Engineer: The target is RimM, a bacterial ribosome maturation factor, here from Actinomycetota. Its site is a chemical patchwork: greasy L120, L127, M139 and L146, prolines P121, P141 and P162, and acids E118, E137 and E168, with strand and loop backbone that also wants hydrogen-bonding partners. How can one small helical binder satisfy all of that?

Target sequence: MDVVVGRLGRPHGVHGEISVEVRTDDPENRFAIGAKITLKETNQVLTVAATRWHLSRLLIKFEEIQDRTQVDKVRGKLLVVEVDPSQTPTGNNEFYEFQLIDLEVFNQKNEKLGVVKEVLPGSAQALIVVKTPENKEVMVPFVNQLVPEVNIKNKRIVMNPPSGLFDEENAEDAR

Starting binder: MSKKKLSARELREFLREFARLRREFAEILRRLRKSGSPENREQYERIQKAYIEMMIEVVEAMEAFKQ

A model of the two together, with the target as the first chain:
Amino acid sequence: MDVVVGRLGRPHGVHGEISVEVRTDDPENRFAIGAKITLKETNQVLTVAATRWHLSRLLIKFEEIQDRTQVDKVRGKLLVVEVDPSQTPTGNNEFYEFQLIDLEVFNQKNEKLGVVKEVLPGSAQALIVVKTPENKEVMVPFVNQLVPEVNIKNKRIVMNPPSGLFDEENAEDAR
Amino acid sequence: MSKKKLSARELREFLREFARLRREFAEILRRLRKSGSPENREQYERIQKAYIEMMIEVVEAMEAFKQ
């Protein structure tokens, strides 16, 4: 099974650096120097030669891509890795976006907050869209501080939202 | 340099205003995501990052108040 970990963006400079739209919550491990990553559209295997952050963007140089002209040929293509669907992720927050859809969402007091409806990707973090029983949508950043536990096997996610995020009507009645 | 601590009432008022804006953020993000243009994808990332930073600030303010 191939899982998307990023999308190639614009070239940066003239020496083959490419911006990457990050689609994993563990970019340090997925894009580590020496990592092998496949272009989905062509099945070409790329090897990470260098990485750096520039203004919140991840810039990667691949061994197989040496200049801006070569970058332009791969711009917009998806980066995938092959995974065994039966394996658990190796990082605390490394989850495939499709694994998060339909998980039941609880707070740390084990009270149900809703169900994951959608995951909105981002270059560094994703937003989890939770649909409440009242049909409201609440966007929660997928960070350890707000999402301390994800259990794919039990179809359960635990969140630590600030007071009022899920229940804005009761924020006034906390007496 | 140090942020002023908020009272419980001030924090709840801030959370109420933030909650009102989140639906607008979601709608904007969805429209920008549907567009294929590079400019709209860049705007998507900026707005998403801003929302995440605001949410983290809210959480930190609430943690500071809890003491």

Analyst: By matching each patch in kind, using helices 1 and 2, which face the target. Everything here, structures and outcomes alike, is a model's prediction; no experiment has tested any of it. The starting design is our first baseline.

Engineer: Take R33→T/Y51→H/E60→N. How does this mutant compare?

Analyst: It is a poorer predicted binder, so the baseline stays. On helix 1, the binder's R33 pairs with target E118, hydrogen-bonds to the V119 backbone and lies against L120 and P121. On helix 2, Y51 covers L127 and M139 and hydrogen-bonds to the M139 backbone, while E60 only grazes Q145. The mutant has no reliable predicted docking, so its new contacts can't be read. Losing R33's charge beside E118 probably matters, but the three substitutions aren't separated.

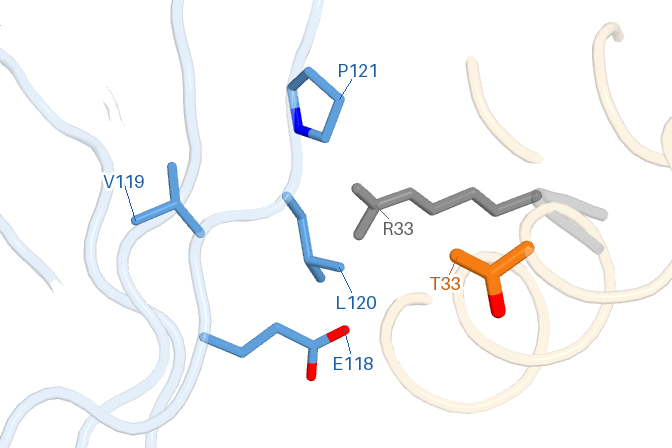
R33→T laid onto the earlier design's pose, with the old side chain gray, the new one orange, and target E118, V119, L120 and P121 blue. Dashes in these pictures mark polar contacts in a single prediction; only those that persist from model to model count as bonds in the text.

Engineer: And E42→D, at the start of helix 2?

Analyst: The predicted effect is neutral, and the baseline stays. Neither the binder's E42 nor D42 holds a steady contact with the target. The substitution also keeps the negative charge, which likely explains why so little changes.

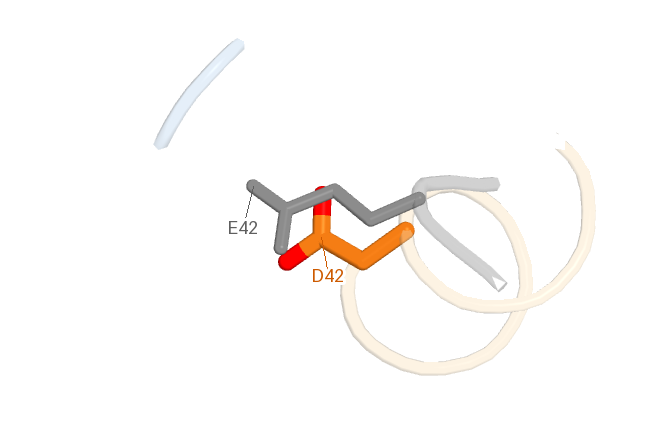
E42→D, with the old binder laid onto the new pose; no target residue is close enough to be drawn.

Engineer: What about R22→I/Q48→F/M55→A?

Analyst: This mutant scores below the baseline, which we keep. R22 pairs with target E168 and touches L165, including its backbone. Q48 hydrogen-bonds to the backbone of L120 and P121 and rests on L127. M55 fills a greasy pocket of P141, L146, P162 and L165. The mutant's docking is too uncertain to show replacements. F48 can't make Q48's side-chain hydrogen bonds, a plausible cost, though any of the three could be responsible.

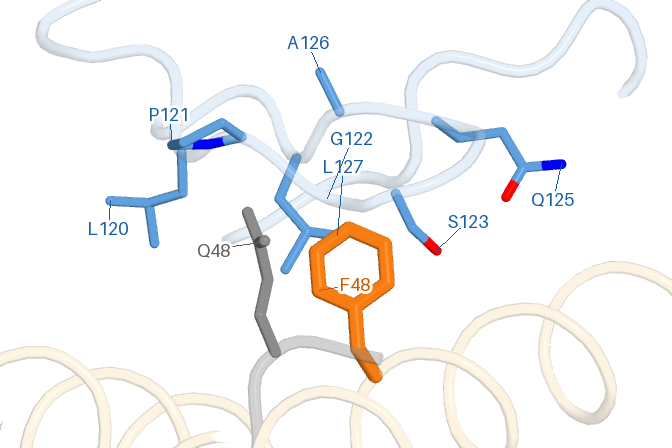
Q48→F beside target L120, P121, G122, S123, Q125, A126 and L127.

Engineer: Next, R30→M/R41→L/Y44→A.

Analyst: It is predicted to bind about as well as the baseline, so nothing is carried forward. R30 gives up salt bridges with target E118 and E137, and M30 leans on L120 instead. Y44 loses its contact with P121 and its hydrogen bond to that residue's backbone; A44 touches nothing steadily. R41 has no steady contact before or after. Elsewhere, R33 drops its salt bridge with E118 but hydrogen-bonds to the P121 backbone, and R12 reaches E172. Perhaps the new contacts offset the lost ones.

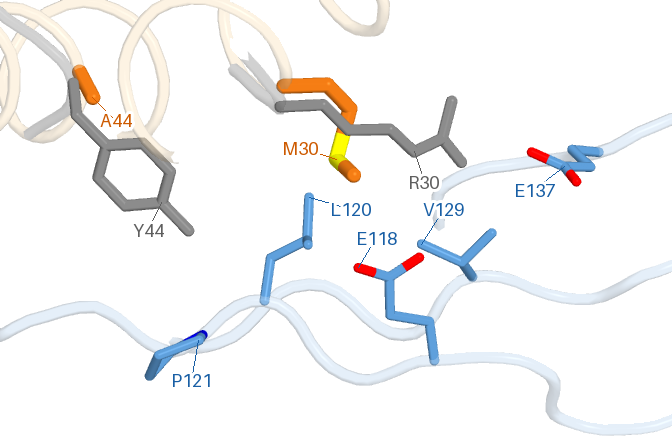
R30→M and Y44→A near target E118, L120, P121, V129 and E137.

Engineer: Then a single substitution on helix 2, I52→N?

Analyst: It is expected to hurt, and the baseline stands. The binder's I52 sits against target L127 and P141, both nonpolar. The model gives no trustworthy placement for N52. With nothing else changed, the likely reason is that a polar amide suits this greasy spot poorly.

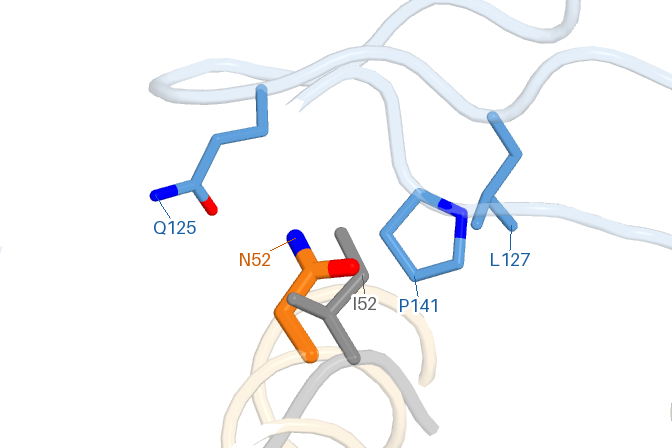
I52→N laid onto the earlier design's pose, near target Q125, L127 and P141.

Engineer: How does L29→P/R33→I/Y51→F do?

Analyst: The predicted effect is negative, so the baseline is unchanged. L29 rests on target M139; R33 and Y51 make the contacts described earlier. None can be traced dependably in the mutant. I33 has no charge to offer E118, and F51 lacks the hydroxyl, but proline also tends to disrupt helices, so the blame can't be assigned.

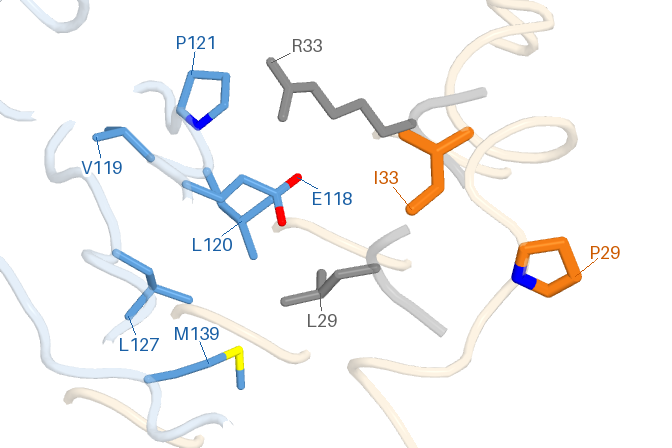
R33→I and L29→P laid onto the earlier design's pose, with target E118, V119, L120, P121, L127 and M139.

Engineer: Now M55→V alone.

Analyst: It is a far better predicted binder and becomes the new baseline. V55 keeps M55's contacts with target P141, L146 and P162, giving up only L165. On helix 1, L15 now meets S163 and F18 meets G164, while Y44 loses P121 and V59 loses Q145. The smaller, still greasy side chain may let helix 1 settle better.

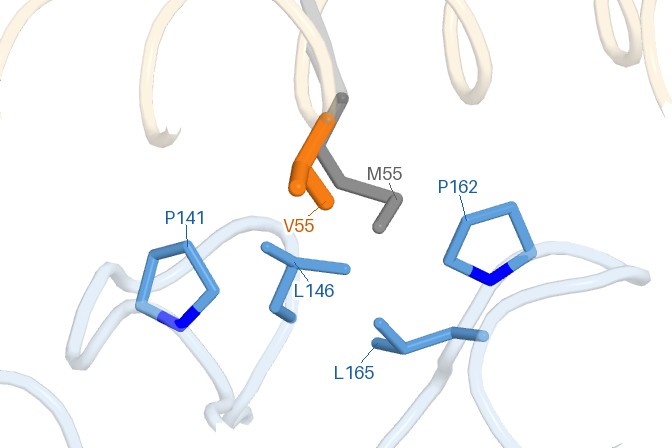
M55→V, with the old binder laid onto the new pose, near target P141, L146, P162 and L165.

Engineer: On that V55 baseline, what does R22→V/E45→W/Q48→R do?

Analyst: This mutant scores above the baseline and replaces it. V22 keeps the contact with target L165 but loses R22's hydrogen bonds to the G164 and L165 backbone. W45 trades E45's hydrogen bonds with S123 for contact with G122. R48 hydrogen-bonds to the backbone of L120, P121 and Q125, and covers L120 as well as L127. The binder also shifts: F18 gains S163, V55 swaps P162 for L165, I56 reaches V143, and M62 loses P162 and S163. Arginine's longer reach may help at 48, but the gain belongs to the set.

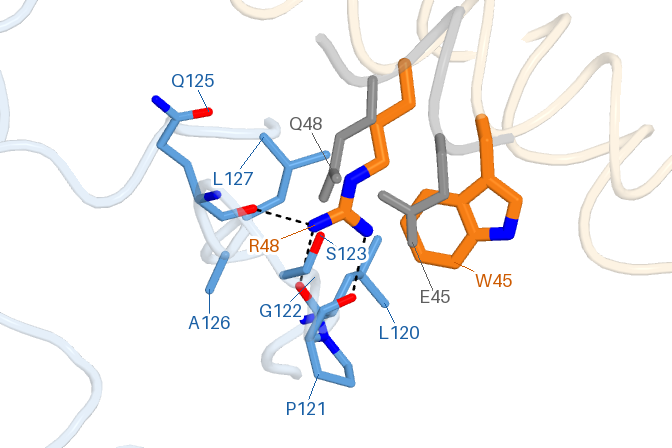
Q48→R and E45→W near target L120, P121, G122, S123, Q125, A126 and L127.

Engineer: F18→L, on helix 1?

Analyst: It is expected to hurt badly, so the baseline stays. F18 spans target P162, S163, G164 and L165, whereas L18 holds none of them steadily. The pose moves too: L15 loses S163, and V22 and V55 lose L165, while R30 gains M139 and the E137 backbone and V55 regains P162. Leucine is greasy but smaller and not aromatic, so it probably can't cover the same stretch.

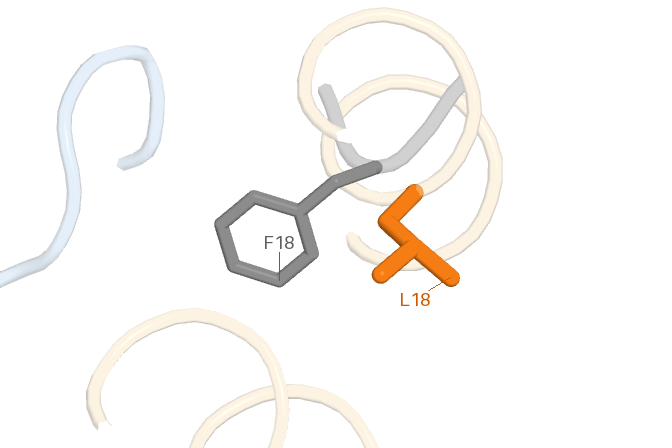
F18→L, with the old binder laid onto the new pose; no target residue is close enough to be drawn.

Engineer: And A26→V/R48→L/V59→Y?

Analyst: It falls far below the baseline, which is kept. A26 only brushes target M139, R48 holds the backbone of L120, P121 and Q125, and V59 lies on L146 and P162. The model finds no dependable docking for the mutant. L48 can't hydrogen-bond through its side chain, a likely loss, but the bulkier V26 and Y59 are equally open to suspicion.

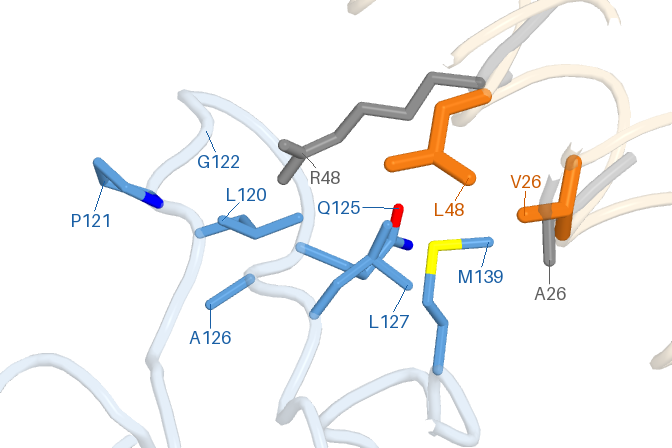
R48→L and A26→V laid onto the earlier design's pose, with target L120, P121, G122, Q125, A126, L127 and M139.

Engineer: What of L15→R?

Analyst: The mutant is predicted to be level with the baseline, which remains. L15 touches target S163 and A171; R15 keeps S163 and loses A171. That small loss seems affordable, and the new charge brings no visible partner.

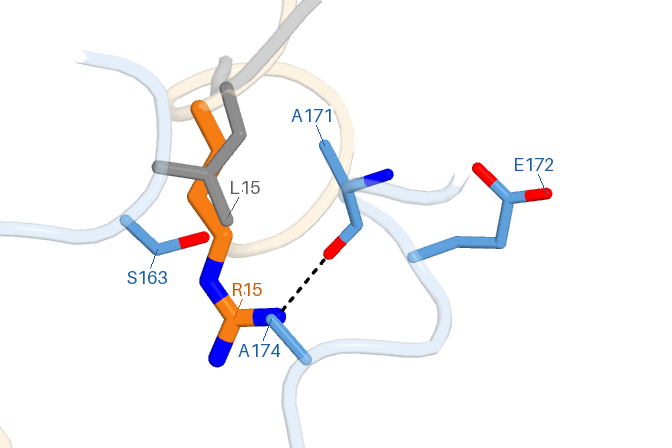
L15→R near target S163, A171, E172 and A174.

Engineer: Try R16→Q/A19→G/Y44→V.

Analyst: It is a far poorer predicted binder, and the baseline stays. A19 sits on target G164 and E168, Y44 barely reaches L120, and R16 has no steady contact. No clear bound arrangement emerges for the mutant. G19 loses alanine's methyl group and may loosen the helix, but the substitutions came together.

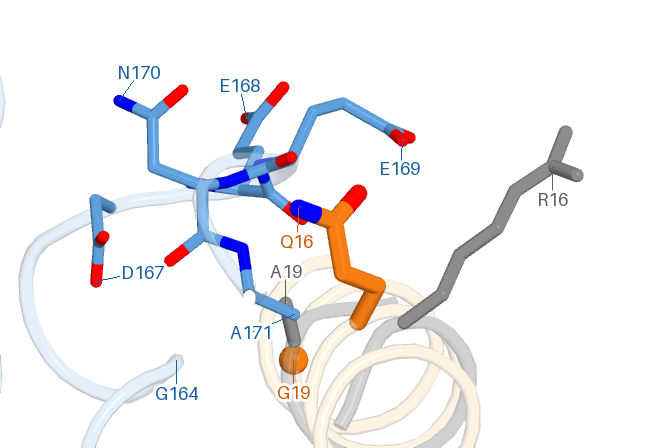
A19→G and R16→Q laid onto the earlier design's pose, with target G164, D167, E168, E169, N170 and A171.

Engineer: A19→V/A26→I/R48→E?

Analyst: The predicted effect is strongly negative; the baseline is retained. A19, A26 and R48 make the contacts already described, and the model can't place their replacements with any certainty. E48 reverses the charge of a residue that anchors to target backbone, which may hurt, yet V19 and I26 also add bulk.

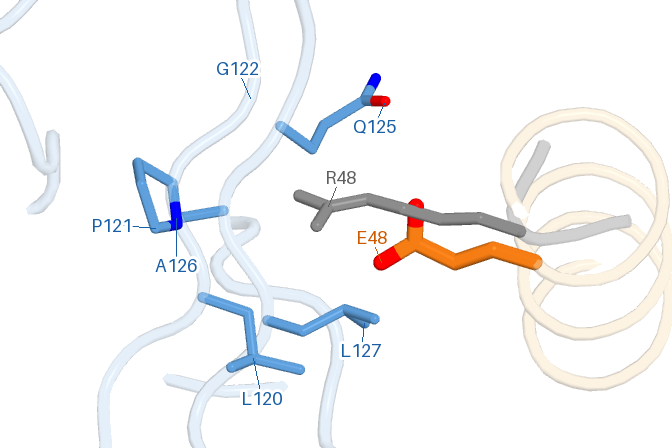
R48→E laid onto the earlier design's pose, near target L120, P121, G122, Q125, A126 and L127.

Engineer: And A26→S/I56→L/M62→E?

Analyst: This one is expected to help, and it becomes the baseline. E62 hydrogen-bonds to both the backbone and the side chain of target S163, where M62 merely brushed P162. S26 stays a light contact, near E137 and M139, and L56 only grazes V143 and L146. A polar E62 beside a serine is the clearest change, though the credit remains shared.

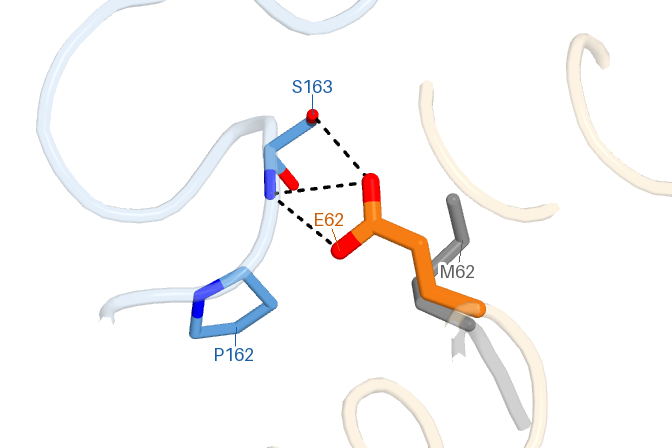
M62→E near target P162 and S163.

Engineer: With those carried forward, how about V22→R/I47→M/K49→E?

Analyst: The mutant scores below the baseline, so it is dropped. R22 keeps target L165 and adds hydrogen bonds to the G164 and L165 backbone. Positions 47 and 49 have no steady contact before or after, and L15 loses A171. These contacts don't explain the drop.

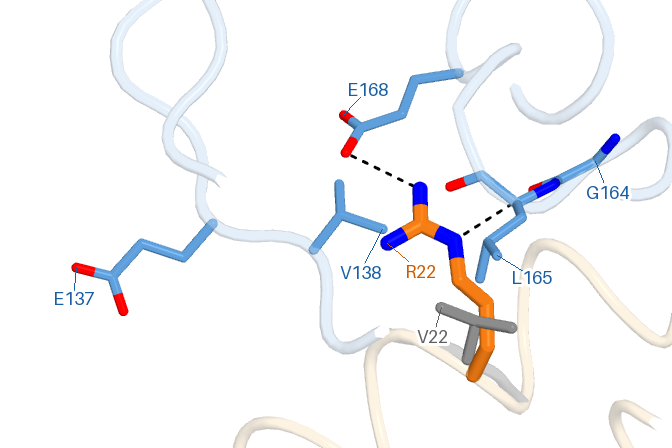
V22→R, with the old binder laid onto the new pose, near target E137, V138, G164, L165 and E168.

Engineer: V22→R/I52→V/V59→S?

Analyst: No real change is predicted, and the baseline stays. R22 pairs with target E168 and hydrogen-bonds to the L165 backbone. V52 keeps Q125 and P141 but loses L127, which Y51 loses too. S59 swaps L146 for a hydrogen bond to Q145 and keeps P162, while L56 gains L146. Polar gains may be balancing greasy losses.

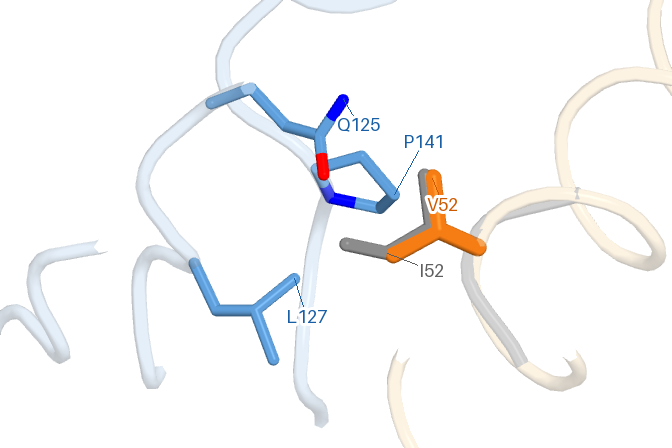
I52→V, with the old binder laid onto the new pose, near target Q125, L127 and P141.

Engineer: W45→F/I52→V/V55→H?

Analyst: It is a far poorer predicted binder, leaving the baseline in place. W45 covers target G122, I52 touches Q125, L127 and P141, and V55 meets P141. The mutant's docking is unclear. Polar H55 probably fits poorly beside a proline, but F45 may contribute.

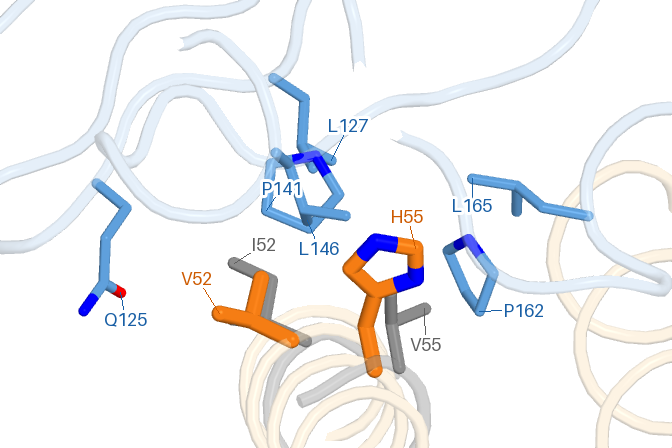
V55→H and I52→V laid onto the earlier design's pose, with target Q125, L127, P141, L146, P162 and L165.

Engineer: And A19→M/L29→Q/R48→K?

Analyst: It is expected to hurt severely, and the baseline holds. A19 lies on target G164 and E168, L29 on M139, and R48 on L120 and L127 while gripping nearby backbone. None of the replacements is placed reliably. K48 keeps the charge, so charge alone evidently doesn't rescue this mutant; polar Q29 against M139 is one possible cause.

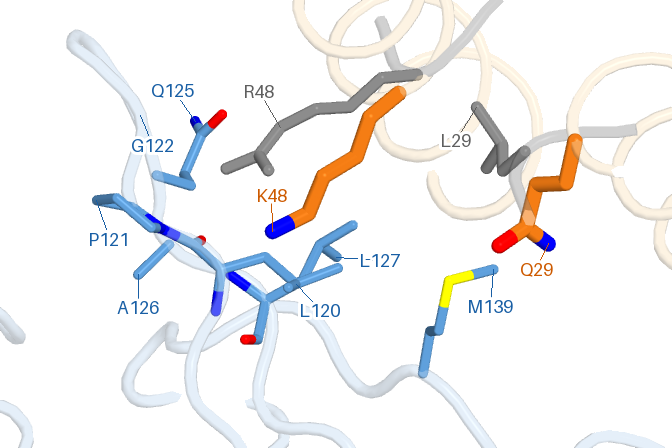
R48→K and L29→Q laid onto the earlier design's pose, with target L120, P121, G122, Q125, A126, L127 and M139.

Engineer: Which design finishes best?

Analyst: The one carrying R22→V, A26→S, E45→W, Q48→R, M55→V, I56→L and M62→E. It is a far better predicted binder than the start.

Final binder: MSKKKLSARELREFLREFARLVREFSEILRRLRKSGSPENREQYWRIRKAYIEMVLEVVEAEEAFKQ

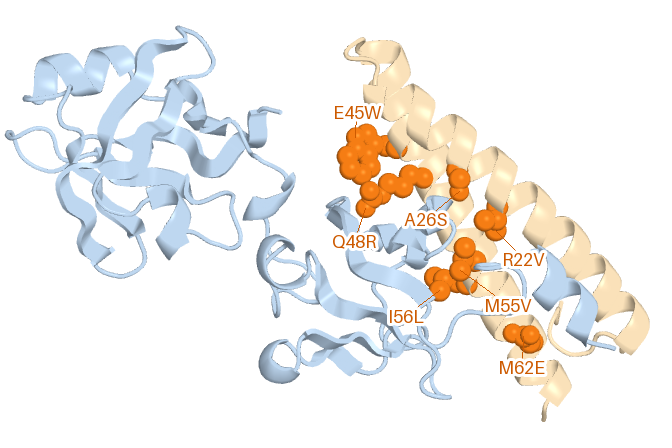
The whole final complex, target pale blue and binder pale orange, with the side chains that differ from the start as orange spheres.

Engineer: So what does this target want from a binder?

Analyst: The predictions favor a greasy core with polar anchors around it. The firmest lessons come from single substitutions: keep aromatic F18 over P162 to L165, a compact greasy V55 by P141, and a greasy residue, not asparagine, at 52.

Other lessons are tentative, because substitutions came together. R48 looks well suited to the L120, P121 and Q125 backbone; mutants with leucine, glutamate or lysine there all fare far worse. R33 beside E118, Y51 over L127 and M139, and L29 on M139 look worth keeping. So does small A19 near G164 and E168, since glycine, valine and methionine all appear in failing mutants. E62 suits S163, and W45 suits G122.

Position 22 is less settled: valine arrives in an improved design, yet arginine's return is neutral in one mutant and accompanies a loss in another. Positions 15 and 42 tolerate the changes tried. Above all, avoid polar side chains against the greasy patch, and don't assume that an added contact means stronger predicted binding.